Student: How does a nanobody grip a stretch of beta strand where backbone groups need hydrogen-bond partners and greasy side chains sit among charged ones? That is the problem posed by this site on a bacterial protein-L-isoaspartate O-methyltransferase.

The target is: MTGEGGRRPDPLERADDVAQAMRDLDRRAFLPPDQRPHAHEDRPLPLGHGLTCSQPSTVATMLRRLHVPVGARVLDVGSGSGWTTALLARLVGPRGEVLGLELDPGLAQWGAGNLAATRQPWARIEPATPGVLGREVPGGWSRVLVSAAAPRLPDALLRQVADGGRVVLPVRTTLWVVERRGETFVHRRLGSYAFVPLR

The starting nanobody is: QVQLQESGGGLVQPGGSLRLSCTASESISSFYSVGWYRQISGKERELVARITIKLGKIDYSDSVKGRFTITRDNTKNTVYLQMNSLKRGDTAVYYCNAIRDDGEIIIDIWGQGTQVTVSS

Folding the sequences together gives this model.
């Protein structure tokens, strides 16, 4: 048994870490003042302009199924208020990297401020480039979270995923997990969920 | 793990013909669909031709209808794309693709691609 120096987090142990991250980084801090009294409610909450802060049980499901490793390089598409970006930052830890992308520039700026308050400098939020889904990086992303519904499985984004990497994304009303295994992509349906459309 | 291996690409003059082959490492009768996509330089992959296995349904993109023919040989686990009347606009990397769909799990499998160049 040679696991002492090479012990990796068990995926089930990462599920416990999701619950802890969500306790440490309560949704309340990522909501506009008029929505904060509703932070405990298990539903999407409005951020304005047709945008929402995601339902906590949905976020928990997505993060658990994403299997975020410590030290991973993670892309958060549709970062919104910055809540999921902050949660991902907690899961990867200071040796990891998180990039949140948000198409609405005002929301991106506001989310970046919310994220900064968590003092996790290995995570950042930037405005997304219109017409470009994701961000190409050398070697690809180990994990990708998408928080807005795509009209179909987005091939271009899936190809930004590193070999052995994993994506959790909604397509219309269905939540999917996609794993990349070389040139093979394995897609699993997780159930029906409500998301704002991915633009 | 299912693997797809393409062959038959190459350089051909306009109006010429090529036949692409895609051999699967397991029975193609177990797939939901199998077919061909292509990537023209600077563009995303686009469907060329596809067989939906259980239905026997064949779909072609409009740009290749009447010129390309997809067929299969189940005994060799192979799908063919006969490309006739080739045009310079057909220059692309051609990829074999297979889908296995168990209802809950969809496995999307790609080959490495084979280059087709139509040039005089």
């Amino acid at each position: 048994m040679t696991g002492e120096g090479g012990r990796r987090p068990d995926p089930l142990e990462r599920a416990d870490d999701v619950a802890q991250a969500m306790r440490d980084l309560d949704r309340r801090a990522f909501l506009p003042p008029d929505q904060r009294p509703h932070a405990h409610e298990d539903r999407p909450l409005p951020l304005g302009h047709g945008l929402t802060c995601s339902q906590p049980s949905t976020v928990a499901t997505m993060l658990r199924r994403l299997h975020v490793p410590v030290g991973a390089r993670v892309l958060d598409v549709g970062s919104g208020s910055g809540w999921t970006t902050a949660l991902l930052a907690r899961l990867v830890g200071p040796r990891g990297e998180v990039l949140g992308l948000e198409l609405d520039p005002g929301l991106a700026q506001w989310g970046a401020g919310n994220l900064a308050a968590t003092r996790q400098p290995w995570a950042r939020i930037e405005p997304a480039t219109p017409g470009v889904l994701g961000r190409e990086v050398p070697g690809g992303w180990s994990r990708v979270l998408v928080s807005a519904a795509a009209p179909r499985l987005p091939d271009a984004l899936l190809r930004q995923v590193a070999d052995g990497g994993r994506v959790v994304l909604p397509v219309r009303t269905t939540l999917w997990v996609v794993e990349r295994r070389g040139e093979t992509f394995v897609h699993r349906r997780l159930g029906s969920y409500a998301f704002v459309p991915l633009r | 793990q299912v693997q797809l291996q393409e062959s038959g690409g190459g350089l051909v003059q306009p109006g010429g013909s090529l036949r692409l082959s895609c051999t699967a490492s397991e029975s193609i009768s177990s797939f939901y669909s199998v077919g061909w996509y292509r990537q023209i330089s600077g563009k995303e992959r686009e469907l060329v031709a596809r067989i939906t296995i259980k239905l026997g349904k064949i779909d072609y993109s409009d740009s290749v209808k009447g010129r390309f023919t997809i067929t299969r040989d189940n005994t060799k686990n192979t799908v063919y794309l006969q490309m006739n009347s080739l045009k310079r606009g057909d220059t692309a990397v051609y990829y074999c693709n297979a889908i296995r769909d168990d209802g809950e799990i969809i496995i999307d499998i790609w080959g490495q691609g084979t280059q087709v160049t139509v040039s005089s």

Tutor: Numbering runs sequentially along each chain, with no antibody scheme. Every structure and effect here comes from computer prediction, with no lab measurement. In the starting model, the binder's CDR3 loop and the adjoining Trp110 lie along target residues Glu183 to Arg189, pairing backbone to backbone. The binder's framework Arg45 rests against target Arg159 despite their like charges.

Student: The starting design is the current lead, then. What does the binder edit Asp101Trp do?

Tutor: The predicted effect is negative. Asp101, in CDR3, has no steady target contact, yet with tryptophan the binder has no reliable placement. The contacts don't explain why.

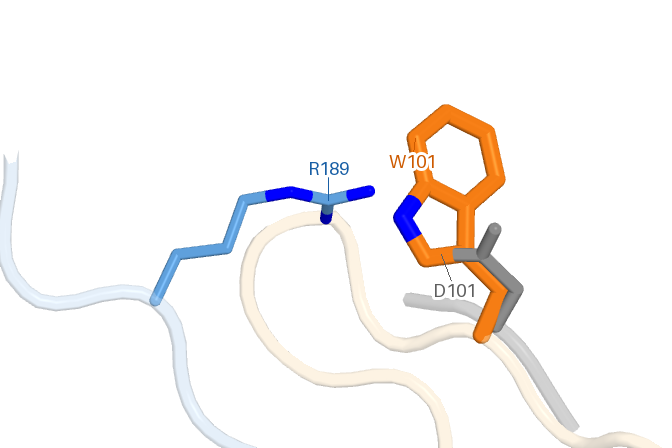
Asp101Trp laid onto the earlier pose near target Arg189, with the old side chain gray, the new one orange and target residues blue. In every panel, a dashed line is a polar contact in that particular model; the description keeps to bonds found in a majority of the models.

Student: How about Ile109Pro?

Tutor: That is a predicted loss. Ile109, at the end of CDR3, only grazes target Glu183 and Thr184, but its two neighbors both pair with the target backbone. Proline may distort that stretch, and the variant's pose is uncertain.

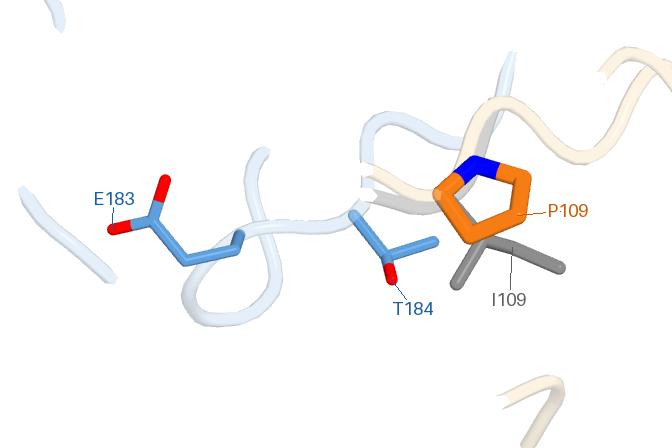
Ile109Pro beside target Glu183 and Thr184.

Student: And Ile106Ser with Asp108Met?

Tutor: The pair is predicted to be harmful, leaving no dependable pose. In CDR3, Ile106 packs against target Trp176 and His187 and pairs with the His187 backbone, while Asp108 touches and pairs with target Phe185. Serine offers less nonpolar surface, but either edit could be responsible.

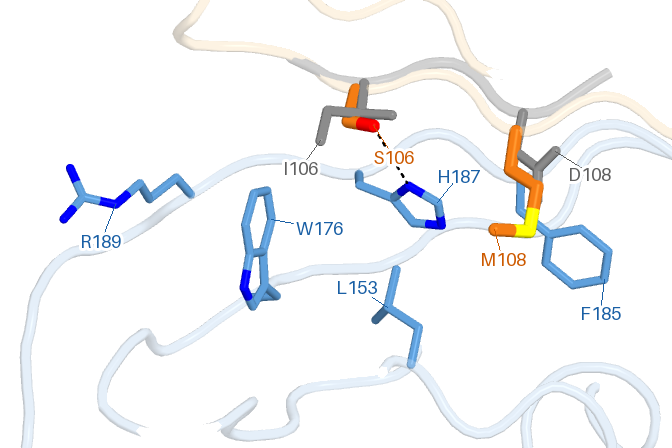
Ile106Ser and Asp108Met with target Leu153, Trp176, Phe185, His187 and Arg189.

Student: What about Glu104Tyr?

Tutor: It is predicted to destabilize the complex. Glu104, in CDR3, makes a backbone hydrogen bond with target Arg189, and with tyrosine the docking becomes doubtful. An acid may suit this arginine-rich end of the strand, although no salt bridge appears.

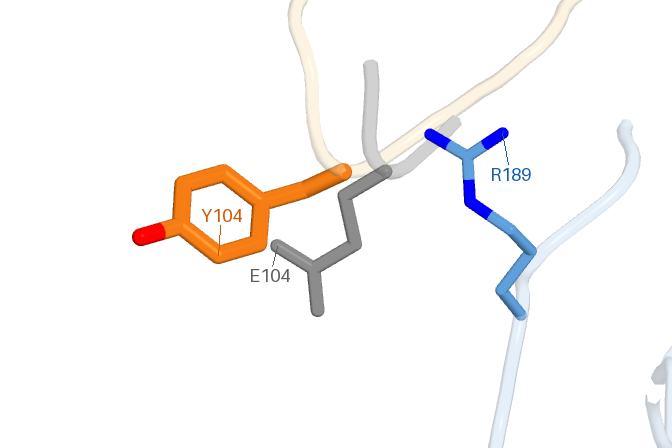
Glu104Tyr near target Arg189.

Student: Suppose Ile105Asp comes with Ile107Leu?

Tutor: Together their predicted effect is negative. These CDR3 isoleucines lie against target Arg188 and Val186 respectively, and the variant has no clear pose. Both edits remove beta-branched side chains, which generally favor strands, but their effects can't be separated.

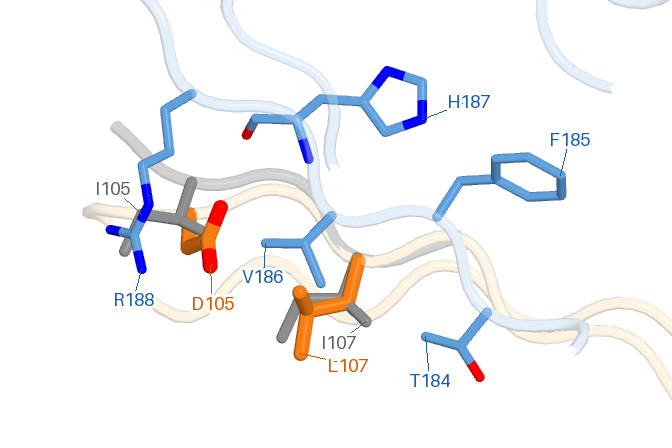
Ile105Asp and Ile107Leu laid onto the earlier pose along target Thr184 to Arg188.

Student: What happens with Ile106Arg plus Ile109Pro?

Tutor: A loss is predicted, again without a trustworthy pose. Arginine puts a charge where isoleucine meets target Trp176 and His187. Proline is already unfavorable alone, though, so this says little about arginine.

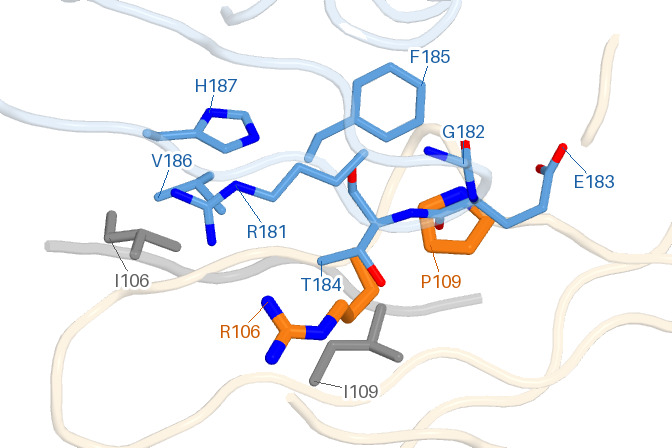
Ile106Arg and Ile109Pro laid onto the earlier pose along target Arg181 to His187.

Student: And Leu55Ser?

Tutor: This is a predicted gain, and it joins the current lead. Neither side chain at this CDR2 position makes steady contact with the target, and a backbone hydrogen bond from binder Gly103 to target Arg189 drops out. The contacts don't account for the gain.

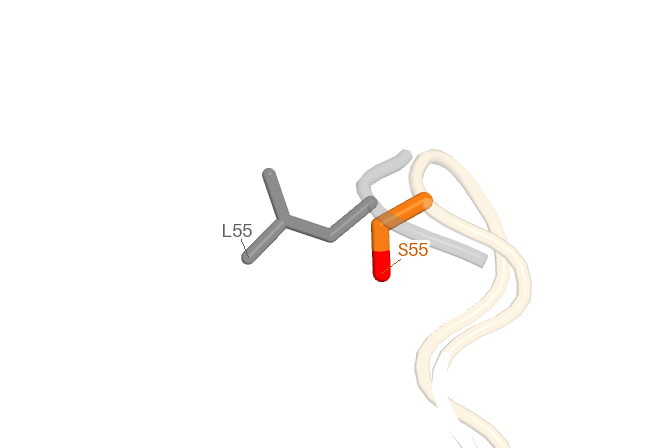
Leu55Ser, with no target residue close enough to be drawn.

Student: With Ser55 in place, what does Ile106Val do?

Tutor: It is predicted to be harmful. In the current lead, Ile106 rests on target Trp176 and pairs with the His187 backbone; with valine the pose is unresolved. Valine keeps the branching but is one carbon shorter, so reach toward the tryptophan may matter.

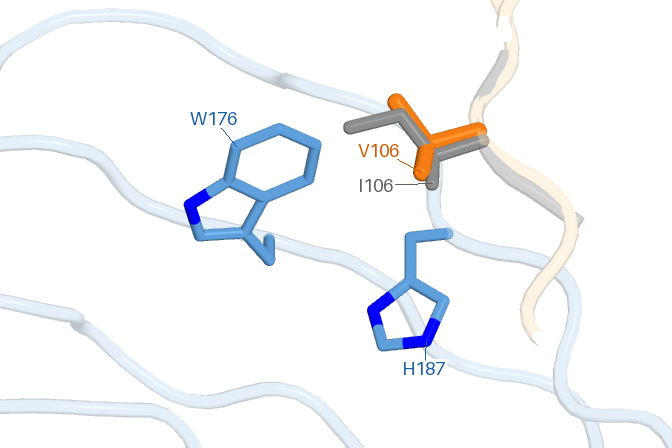
Ile106Val beside target Trp176 and His187.

Student: And Ile106Tyr?

Tutor: The predicted loss is large, and no credible pose remains. Tyrosine brings a broad ring and a hydroxyl to the spot beside target Trp176. Taken with valine, this suggests a need for a particular size and shape.

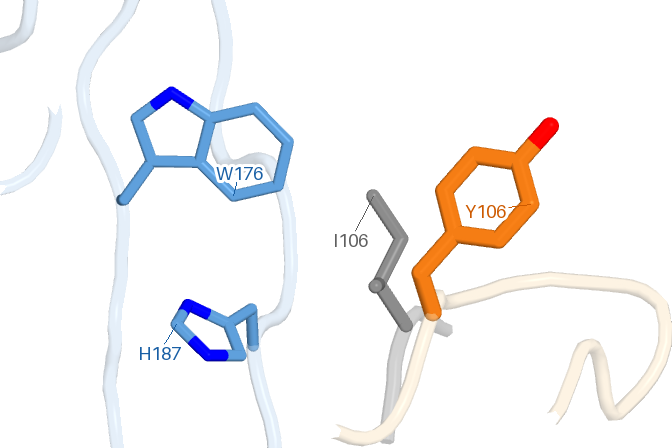
Ile106Tyr laid onto the earlier pose beside target Trp176 and His187.

Student: How does Ile109Leu fare?

Tutor: It is predicted to destabilize the complex greatly. Isoleucine only brushes target Glu183 and Thr184, yet its isomer leaves the binder's position uncertain. So light a contact doesn't explain so large an effect.

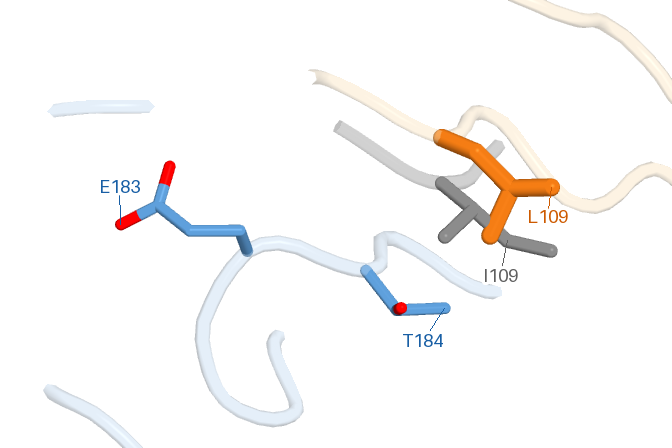
Ile109Leu beside target Glu183 and Thr184.

Student: What about Glu104Asp?

Tutor: It is predicted to be harmless, with no real gain, so Glu104 stays. In the current lead, glutamate only skims target His187, Arg188 and Arg189, whereas aspartate shows a backbone hydrogen bond with Arg189. Keeping the charge may matter more than length.

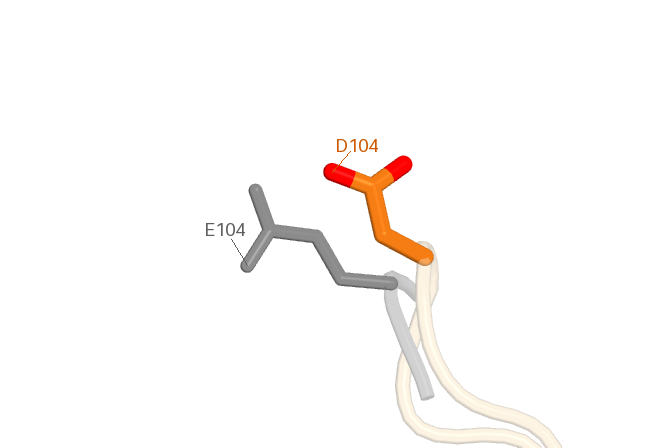
Glu104Asp, with no target residue close enough to be drawn.

Student: And Asp108Ser together with Ile109Ser?

Tutor: The predicted gain is large, and both edits enter the current lead. Position 108 keeps its backbone bond with target Phe185. Ser109 hydrogen-bonds to target Thr184, which isoleucine only grazed, and the binder's Gln1 now lies against Thr184 too. A small polar group plausibly suits that threonine, and removing an acid near target Glu183 might also help, but neither edit can take sole credit.

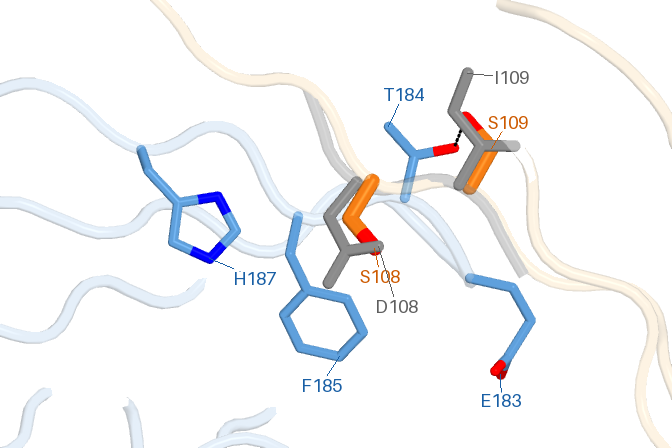
Asp108Ser and Ile109Ser with target Glu183, Thr184, Phe185 and His187.

Student: What does Gly103Trp do?

Tutor: Its predicted effect is strongly negative. In the current lead, this CDR3 glycine again has its backbone hydrogen bond to target Arg189, while the tryptophan variant can't be placed reliably. The loop may need a backbone shape that glycine adopts easily.

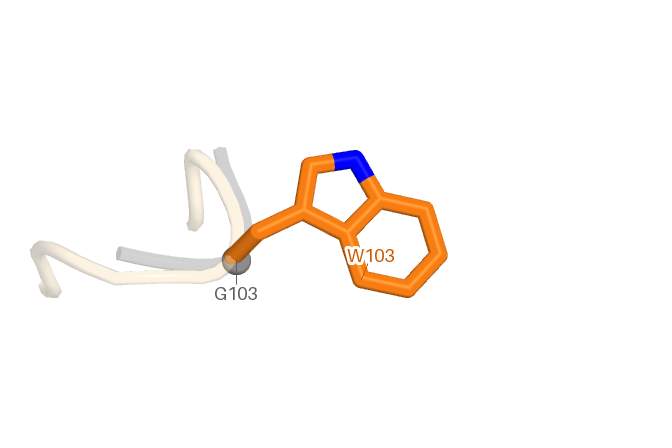
Gly103Trp, with no target residue close enough to be drawn.

Student: How about Ile106Asp with Ser109His?

Tutor: They are predicted to be very harmful, and the pose is in doubt. Aspartate puts a charge where Ile106 meets target Trp176 and bonds with His187, while histidine replaces the serine bonded to target Thr184. Either or both could be costly.

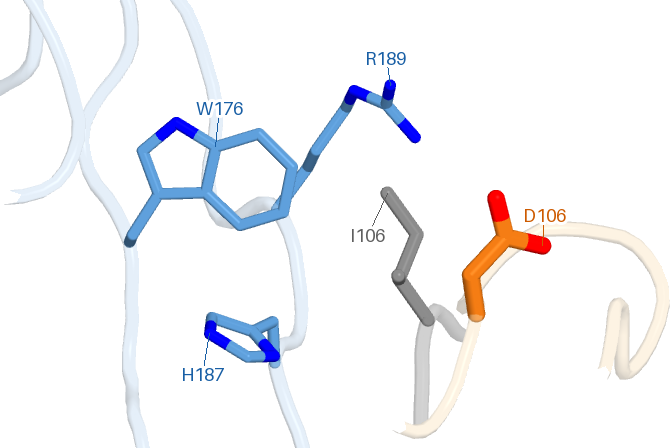
Ile106Asp laid onto the earlier pose near target Trp176, His187 and Arg189.

Student: And Ser109Gln?

Tutor: That brings a predicted loss. Glutamine still hydrogen-bonds to target Thr184 and also presses against it, but the binder's Gln1 loses its contact there. The longer side chain may crowd Gln1 out, so the hydrogen bond alone seems insufficient.

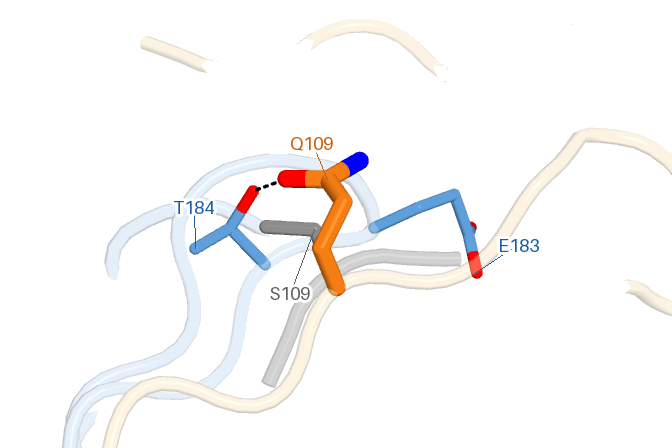
Ser109Gln beside target Glu183 and Thr184.

Student: What about Ser109Thr?

Tutor: The predicted effect is neutral, and Ser109 stays. Threonine keeps the hydrogen bond to target Thr184, which fits a preference for a short side chain bearing a hydroxyl.

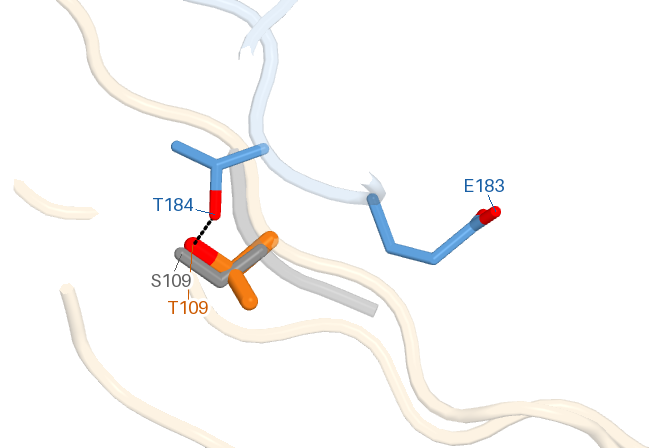
Ser109Thr beside target Glu183 and Thr184.

Student: How does Tyr32Asn fare?

Tutor: It is predicted to be helpful and becomes part of the current lead. Neither residue at this CDR1 position steadily touches the target, so the contacts offer no explanation.

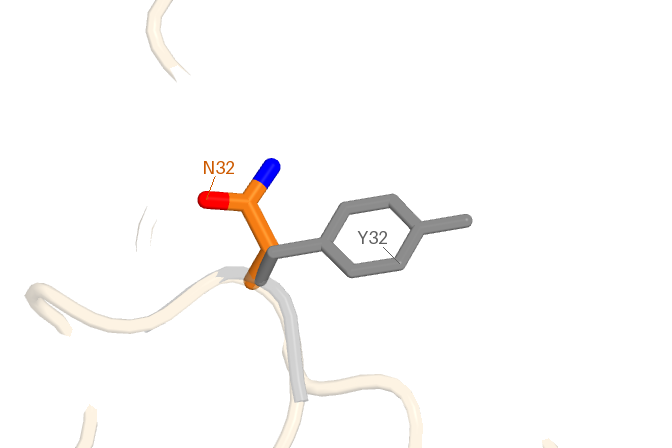
Tyr32Asn, with no target residue close enough to be drawn.

Student: And Glu104Pro?

Tutor: The predicted effect is negative, so Glu104 stays. Both residues only skim target His187, Arg188 and Arg189. Like tyrosine, proline removes the charge that aspartate keeps, and it also stiffens the backbone; either might matter.

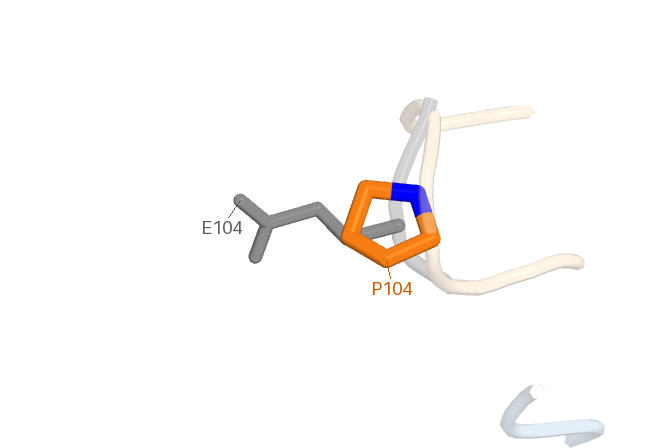
Glu104Pro, with no target residue close enough to be drawn.

Student: Which design comes out best overall?

Tutor: The one carrying Tyr32Asn, Leu55Ser, Asp108Ser and Ile109Ser. It is predicted to be far better than the start, with a confidently modelled interface.

Its sequence is: QVQLQESGGGLVQPGGSLRLSCTASESISSFNSVGWYRQISGKERELVARITIKSGKIDYSDSVKGRFTITRDNTKNTVYLQMNSLKRGDTAVYYCNAIRDDGEIIISSWGQGTQVTVSS

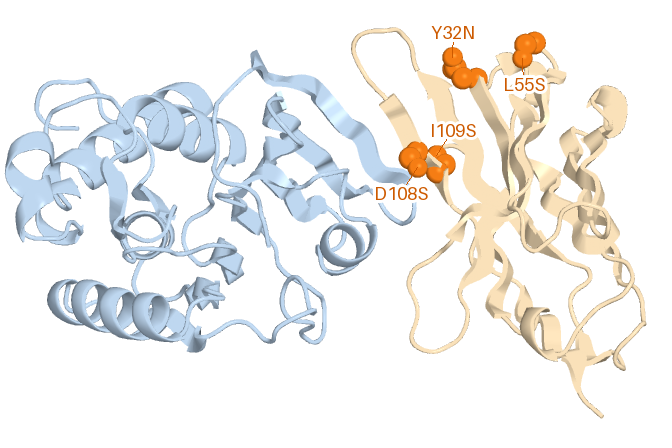
The final complex, with the target pale blue, the binder pale orange and side chains that differ from the start as orange spheres.

Student: So what does this target want from a binder?

Tutor: The predictions favor a strand laid along its own, with binder positions 106, 108 and 110 pairing with the backbone of target His187, Phe185 and Glu183. They favor isoleucine at 106 against target Trp176, and serine or threonine at 109 for target Thr184, with serine at 108 and room for the binder's Gln1. Glycine suits 103, and an acid suits 104.

The binder's Ile105 and Ile107 cover target Arg188 and Val186, though they are only tested together. Its Trp110 lies on target Glu183 and Phe185 and its Arg45 on target Arg159, both untested. Away from the interface, Asn32 and Ser55 are favored for unclear reasons.

The predictions argue against tryptophan at 101 or 103, tyrosine or proline at 104, a shorter or aromatic side chain at 106, and proline, leucine or glutamine at 109.